Changing a minibinder against a Flavobacterium carboxypeptidase-like domain

The site on this carboxypeptidase-like regulatory domain-containing protein from Flavobacterium mixed exposed hydrophobic side chains with polar and acidic loops. A binder had to cover the greasy surface without stripping water from polar groups and leaving them unpaired. All structures and binding outcomes here were computed, and none was measured.

Target sequence: MRQTTTIFFIFLFWNVYGQKWHLSRIDKSAKFNYVYFFQFDNKEDTSSFNFEKKAGNLSATIQLTDNRGDTDLFASIVIKGLDNDTLLYIITDLYGLGTVKLKPGNYRIKVSSMNYEEFSYDFTISEGEYFDLKIKLGLAPELDVYQINAKNELNEQEIQSIINCVKTNRQDFHKKCSDKDRYNISIQI

Starting binder, 65 residues: MRRRDYKKAFLYETKDGKFYIQGVSLNDKLTPPTDLGDKESAEIYVDKLKEMNPNLKPITKIKLD

Predicted complex (target, then binder):
Amino acid sequence: MRQTTTIFFIFLFWNVYGQKWHLSRIDKSAKFNYVYFFQFDNKEDTSSFNFEKKAGNLSATIQLTDNRGDTDLFASIVIKGLDNDTLLYIITDLYGLGTVKLKPGNYRIKVSSMNYEEFSYDFTISEGEYFDLKIKLGLAPELDVYQINAKNELNEQEIQSIINCVKTNRQDFHKKCSDKDRYNISIQI
Amino acid sequence: MRRRDYKKAFLYETKDGKFYIQGVSLNDKLTPPTDLGDKESAEIYVDKLKEMNPNLKPITKIKLD
Repeated sequence: MRQTTTIFFIFLFWNVYGQKWHLSRIDKSAKFNYVYFFQFDNKEDTSSFNFEKKAGNLSATIQLTDNRGDTDLFASIVIKGLDNDTLLYIITDLYGLGTVKLKPGNYRIKVSSMNYEEFSYDFTISEGEYFDLKIKLGLAPELDVYQINAKNELNEQEIQSIINCVKTNRQDFHKKCSDKDRYNISIQI
Repeated sequence: MRRRDYKKAFLYETKDGKFYIQGVSLNDKLTPPTDLGDKESAEIYVDKLKEMNPNLKPITKIKLD
């Protein structure tokens, strides 16, 4: 129950504010009723890819792996026409393989998979062409979400100072970055 | 264990009919939300997630305002 509520707020921060904080008032009767969430945007890996145009009238292939070449993953693929009305949603198989046939045009492909970096690439397909796209997806960071519980509303400068303190003192943030009379810092989950 | 081994997942639906999924690993770590696109794509993705994670708890569905 409480994890569901916490994850809902984290999702809102991720989609609206990225790794930014957000004020939430949880309970006016609580000792610390001003609550802010933040997280760090720590990129562990970088994705790479190979895009090869080929002559012929065959279906294009999109093959995903992790950075070690393991195909034991699957993903959501969205292909959008930039100069046409194409919009395709494709889910790969459990071995990271998707296929598609595209008319000539300009396209954007977006690849999304749980725990992996999102990949985006723009390309052009001419008459009589198809393609072979191979993507090595980098790992996305696992999220450590922090919570500031304050007696009174904090300004942006104070919140940023706390975020920086936690970033520098990951092992001891509760002691080094809290102010016992004004706010404390905890970790979600 | 692999980072693709999840014990829980949350499926989010926006007002615009877009879907996102977020997993909880066996070590209680959250994944970033993953863009699943429309409802039909999200249903297919969820089916594959369940196939890959047979011990996954029932997915919690959350509508966003």

Each variant was compared with the parent sequence, the best design up to that point, which stayed in place unless a replacement is noted. Changed positions all belong to the binder.

Changing arginine 3 to asparagine, serine 41 to tyrosine and leucine 64 to methionine was likely a large setback. Arg3 had hydrogen-bonded to target Asn115 and formed a salt bridge with target Glu142, which neutral asparagine could not reproduce. The variant gave no reliable model of the complex, so the cause remained open.

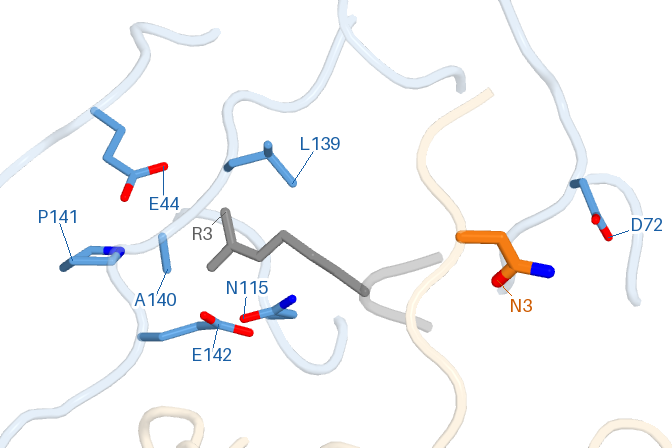
Arginine 3 to asparagine, overlaid on the parent pose near target Asn115 and Glu142, with the old side chain gray, the new one orange and target residues blue. These views use one predicted model apiece and draw its polar contacts as dashes; the text counts only contacts that most of the models share.

For predicted binding, phenylalanine 10 to leucine, lysine 29 to arginine, aspartate 35 to tyrosine and lysine 48 to histidine were strongly detrimental. Lys48 had lain against target Phe74, Ile91 and Leu94, and Asp35 had paired with target Lys110. Without a dependable pose, the new contacts could not be read.

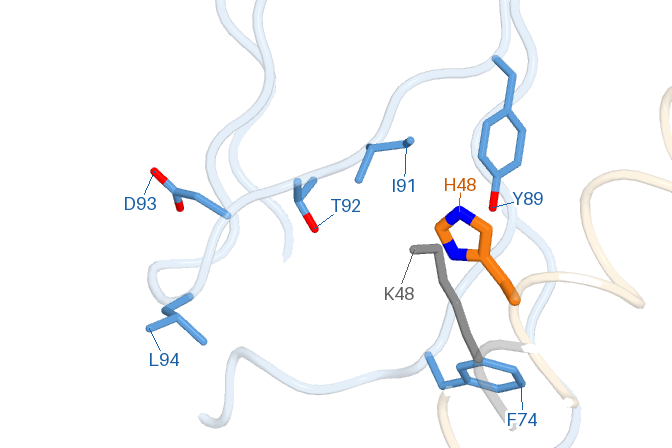
Lysine 48 to histidine beside target Phe74, Ile91 and Leu94.

After phenylalanine 10 to tyrosine, tyrosine 12 to arginine, lysine 48 to aspartate and leucine 64 to valine, computed affinity fell far below the parent's. Placement was again uncertain. Tyr12 had rested on target Ile7 and Phe11, so charges both there and at position 48 may have suited their hydrophobic surroundings poorly.

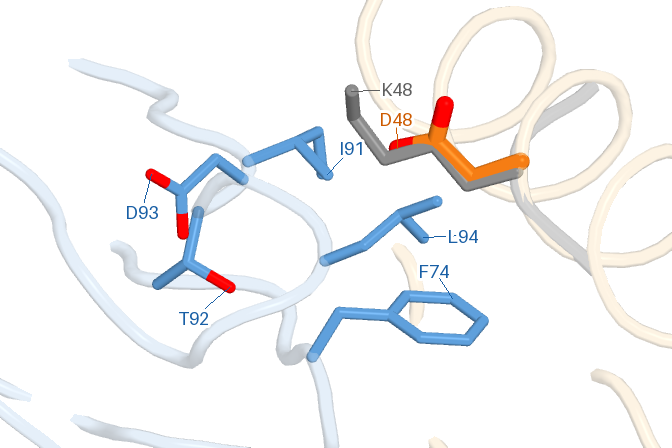
Lysine 48 to aspartate, overlaid on the parent pose near target Phe74, Ile91 and Leu94.

With arginine 3 to lysine, tyrosine 6 to phenylalanine and threonine 60 to isoleucine, the modelled interface was about as good as the parent's. Lys3 only grazed target Asn115, but binder Arg4 picked up hydrogen bonds to that residue and the target Ala140 backbone, perhaps compensating. Phe6 still covered target Met114, suggesting that the hydroxyl was dispensable.

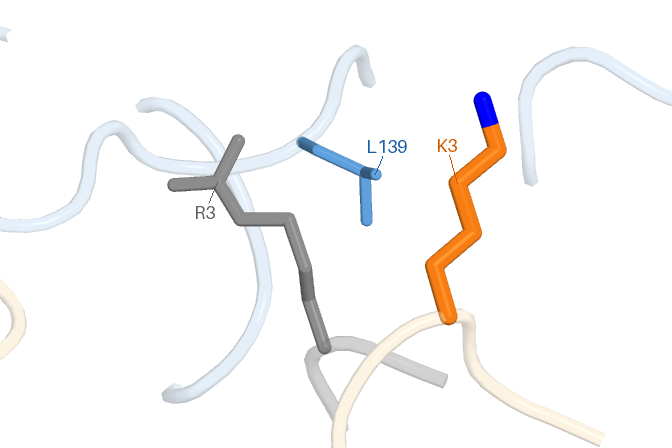
Arginine 3 to lysine near target Leu139, with the parent overlaid on the new pose.

Valine 24 to phenylalanine, proline 33 to alanine and aspartate 35 to asparagine likely set binding back sharply. Pro33 had sat against target Phe11 and Trp14. Alanine offered less surface and less backbone restraint, and asparagine lacked the charge for target Lys110, but no credible pose emerged to test either explanation.

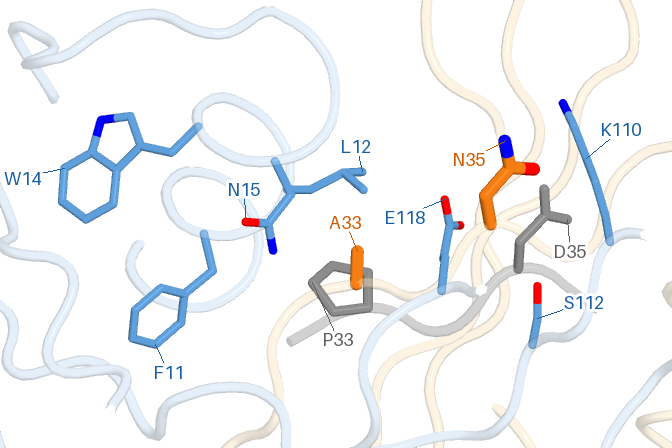
Aspartate 35 to asparagine and proline 33 to alanine, with target Lys110, Phe11 and Trp14.

Arginine 2 to asparagine, tyrosine 12 to valine and lysine 48 to tryptophan were predicted to be detrimental. The salt bridge from position 2 to target Asp72 disappeared, and Val12 traded target Ile7 for Phe8. Despite its size, Trp48 reached only target Phe74 and Leu94, missing Ile91.

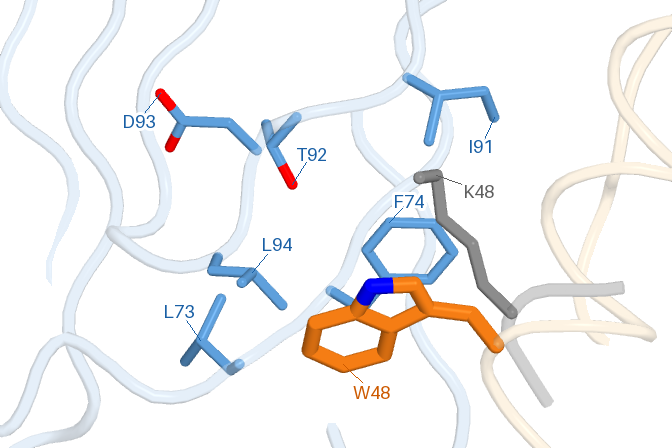
Lysine 48 to tryptophan near target Phe74, Ile91 and Leu94.

After arginine 3 to proline, proline 33 to leucine, methionine 52 to arginine and isoleucine 62 to lysine, the binder showed a large predicted loss of affinity. Pro3 kept only nonpolar contact with target Asn115, and Leu33 left target Phe11 and Trp14 for Phe8. Arg52 gained a salt bridge to target Asp72 but gave up Leu94, while binder Tyr45 lost target Ala75 and Ile91. The new ion pair apparently could not offset these losses.

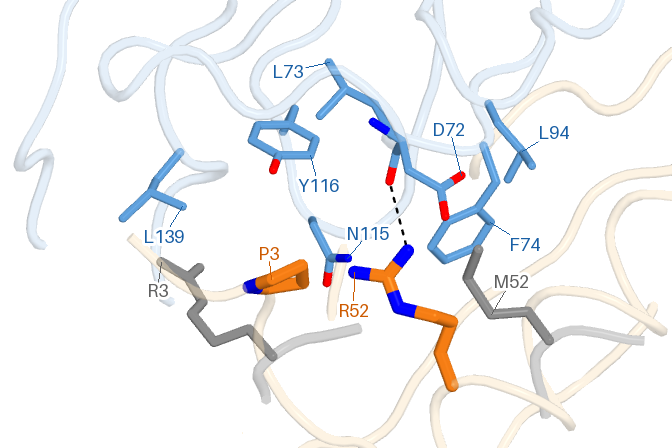
Arginine 3 to proline and methionine 52 to arginine, with target Asn115, Asp72, Phe74 and Leu94.

The modelled interface for isoleucine 21 to proline, lysine 48 to glutamate and leucine 64 to glutamine was far worse than the parent's. The binder shifted, Glu48 retained only target Phe74, and Gln64 lost target Phe8 and Phe11. Pro21 still touched target Met114, although proline lacks a backbone NH and may have disturbed its strand.

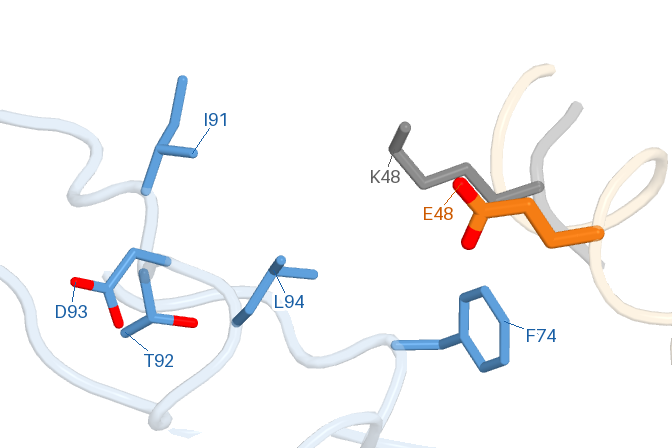
Lysine 48 to glutamate near target Phe74, Ile91 and Leu94.

Arginine 4 to histidine, tyrosine 20 to serine, serine 41 to asparagine and tyrosine 45 to glutamate were likely a setback. In a shifted pose, His4 lacked arginine's salt bridges to target Asp66 and Asp70, and Ser20 hardly reached target Phe11. Glu45 hydrogen-bonded to target Ser76, probably a poor exchange for a ring that had covered target Phe74, Ala75, Ile91 and Met114.

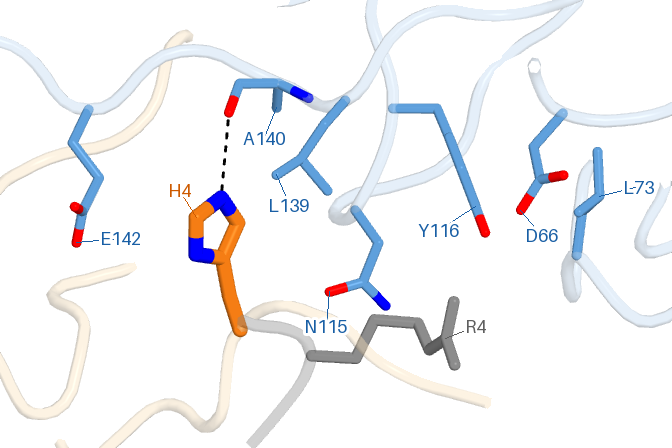
Arginine 4 to histidine among target Asp66, Asn115, Leu139 and Glu142.

For predicted binding, arginine 4 to lysine, leucine 36 to methionine and leucine 64 to glutamine were harmful. Lys4 kept the charge but lost the salt bridges and hydrogen bonds, hinting that arginine's longer, forked side chain mattered. Gln64 moved from target Phe8 and Phe11 to Phe9, while Met36 remained peripheral.

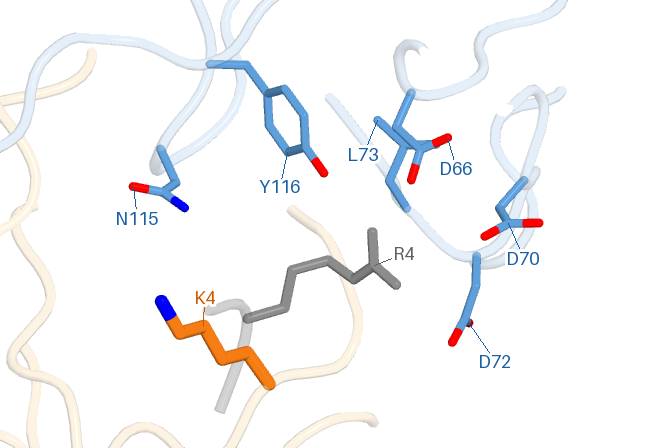
Arginine 4 to lysine near target Asp66, Asp70, Asp72 and Tyr116.

After proline 32 to arginine, threonine 34 to valine and aspartate 35 to glutamate, the binder showed a predicted gain in affinity. Arg32 kept contact with target Trp14 and Leu143 and added a salt bridge to Asp41. Val34 covered target Ser112, Ser113 and Met114 as threonine had, with a methyl replacing the hydroxyl. Glu35 left target Lys110, lay against Val78 and made a backbone hydrogen bond to Ser76. Any of these could have helped, and all three were carried into the new parent sequence.

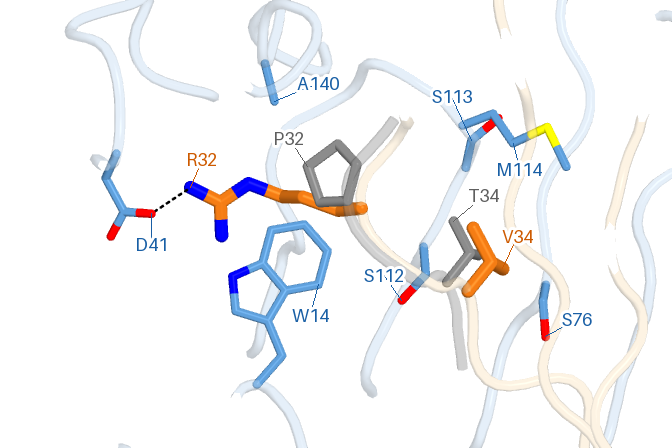
Proline 32 to arginine and threonine 34 to valine, with target Trp14, Asp41, Ser112 and Met114.

With asparagine 27 to lysine, leucine 36 to phenylalanine and aspartate 65 to asparagine, the computed interface was much poorer than the parent's. Neither Lys27 nor Asn65 engaged the target. Phe36 pressed on target Ser76 and Ile91, but binder Glu35 lost target Val78 and binder Ile21 lost target Met114, so the ring may have displaced its neighbors.

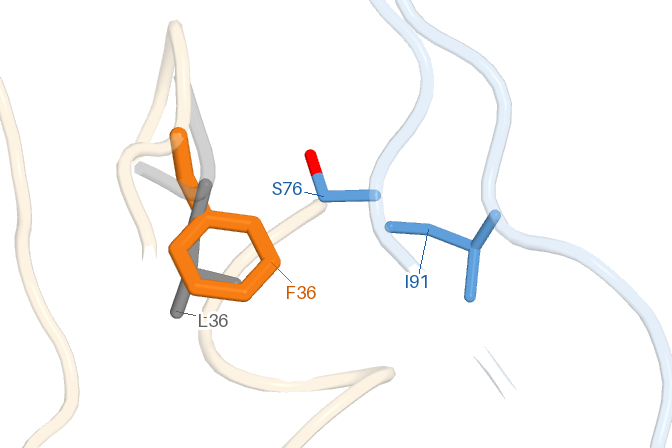
Leucine 36 to phenylalanine beside target Ser76 and Ile91.

Tyrosine 20 to leucine, isoleucine 44 to methionine and lysine 48 to leucine were likely a wash. Leu20 let go of target Phe11, Met44 stayed on target Ile91, and Leu48 held target Phe74 and Leu94. This suggested that Lys48 contributed more through its hydrocarbon stem than its charge.

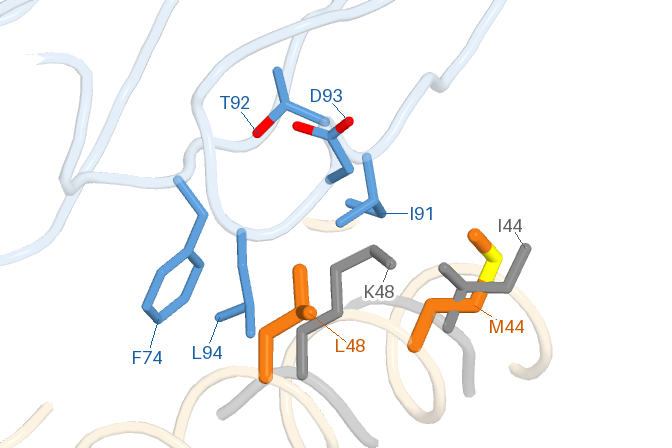
Lysine 48 to leucine and isoleucine 44 to methionine, with target Phe74, Ile91 and Leu94.

Tyrosine 6 to tryptophan, isoleucine 21 to arginine, proline 33 to tyrosine and aspartate 38 to lysine were predicted to be very detrimental. Tyr6 and Ile21 had both contacted target Met114, where added bulk and charge may have fitted badly. The complex was too uncertain to confirm this.

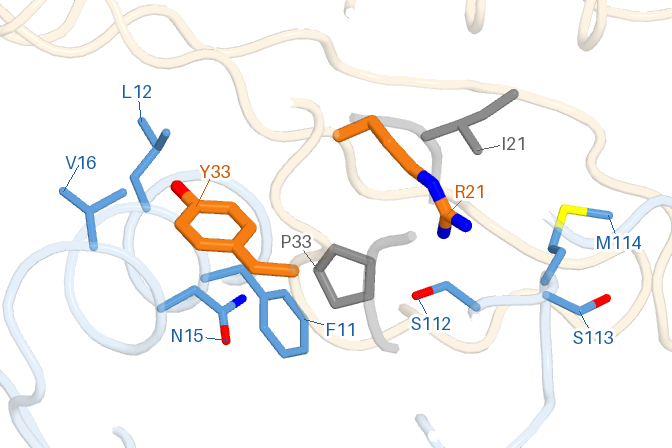
Proline 33 to tyrosine and isoleucine 21 to arginine, with target Phe11 and Met114.

After isoleucine 21 to methionine, proline 33 to leucine, leucine 36 to phenylalanine and leucine 64 to methionine, predicted affinity dropped steeply. Met21 only brushed target Met114, and Leu33 moved from target Phe11 and Trp14 to Leu12. Phe36 again coincided with binder Glu35 losing target Val78. All four replacements were hydrophobic, so shape seemed to matter as well.

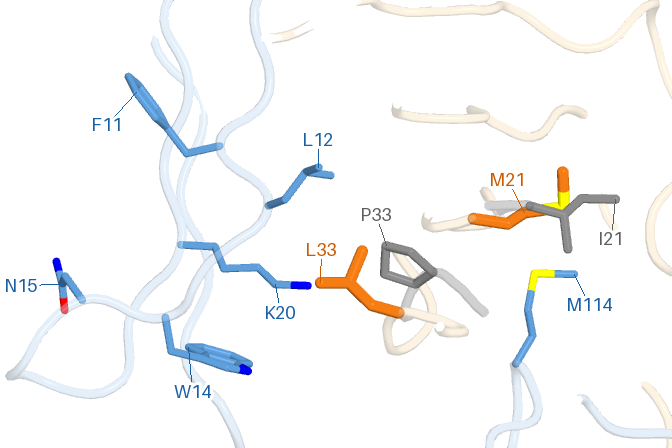
Proline 33 to leucine and isoleucine 21 to methionine, with target Phe11, Leu12, Trp14 and Met114.

The modelled interface for phenylalanine 10 to isoleucine, serine 41 to tyrosine and tyrosine 45 to histidine was considerably worse than the parent's. Tyr41 reached target Ser76, Tyr89, Ile90 and Ile91, but the smaller His45 lost Ser76 and Ile91. The binder shifted and its Ile21 left target Met114. The new contacts seemingly came at the expense of the existing fit.

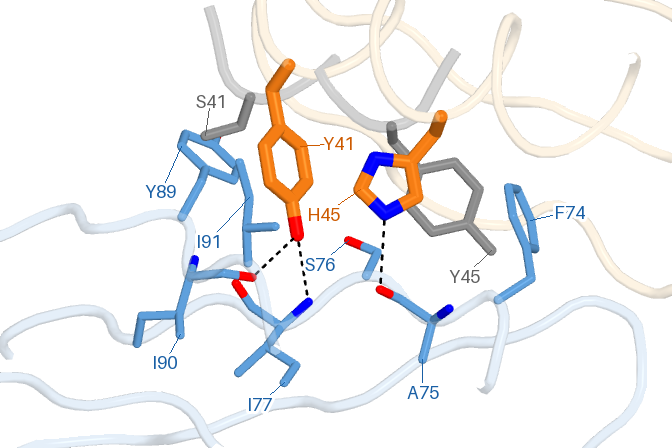
Serine 41 to tyrosine and tyrosine 45 to histidine, with target Phe74, Ser76, Tyr89 and Ile91.

Arginine 3 to proline, aspartate 38 to proline, leucine 49 to alanine and isoleucine 62 to lysine were likely an improvement. Arg3 had by then been pairing with target Asp72. In the shifted pose, binder Arg4 took that role, while Pro3 lay on target Tyr116 and Leu139 and made a backbone hydrogen bond to Asn115. Pro38 settled against target Tyr89, Ala49 largely withdrew from target Phe74 and Met114, and Lys62 made no lasting contact. Pro3 and Lys62 had also appeared in a much poorer variant, so the outcome evidently depended on the surrounding sequence. All four entered the parent sequence.

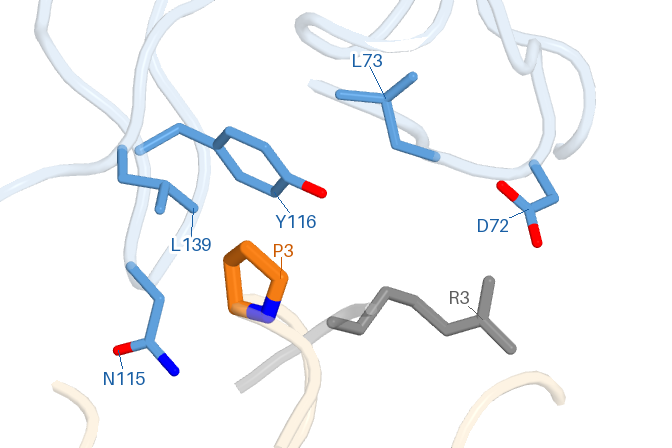
Arginine 3 to proline near target Asp72, Asn115, Tyr116 and Leu139.

For predicted binding, tyrosine 6 to phenylalanine, leucine 30 to alanine and leucine 64 to glutamate were detrimental. Ala30 lost target Ile7 and the backbone hydrogen bond to Leu143, and Glu64 lost target Phe8 and Phe11. The pose moved, separating binder Arg4 from target Asp72. Since Phe6 had been tolerated earlier, the missing leucines were the likelier cause.

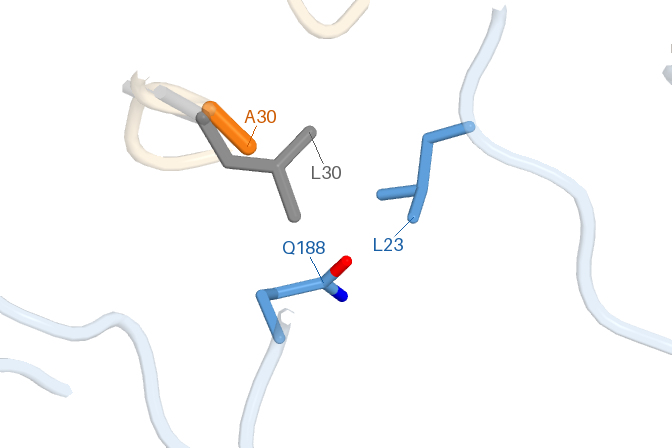
Leucine 30 to alanine near target Leu23 and Gln188, with the parent overlaid on the new pose.

The best design therefore carried Pro3, Arg32, Val34, Glu35, Pro38, Ala49 and Lys62. Its interface was modelled with confidence, and it was predicted to bind far better than the starting binder.

Final binder: MRPRDYKKAFLYETKDGKFYIQGVSLNDKLTRPVELGPKESAEIYVDKAKEMNPNLKPITKKKLD

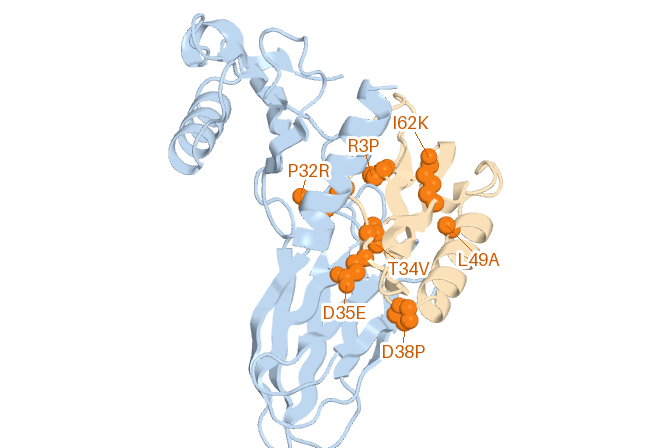
The final complex, with the target pale blue, the binder pale orange and side chains that differ from the start as orange spheres.

The predictions favored well-fitted nonpolar cover over three target patches, although no variant isolated a single change. Target Phe74, Ile91 and Leu94 were covered by binder Tyr45, Met52 and aliphatic chains at 44 and 48, where methionine and leucine, respectively, were tolerated. Target Met114 was enclosed by an aromatic ring at binder position 6 and the branched Ile21 and Val34. The target helix bearing Ile7, Phe8 and Phe11 met binder Tyr12, Leu30, Pro33 and Leu64, and every variant that replaced Pro33 or Leu64 was predicted to be worse.

Around these patches, the predictions favored binder Arg4 and Arg32 facing target Asp72 and Asp41, hydrogen bonds to target Asn115, Glu142 and Ser76, and prolines at binder positions 3 and 38 against target Tyr116 and Tyr89. They disfavored variants with acidic residues at binder positions 45, 48 or 64, bulky rings at 36 or 41, or new contacts gained by disrupting the hydrophobic fit.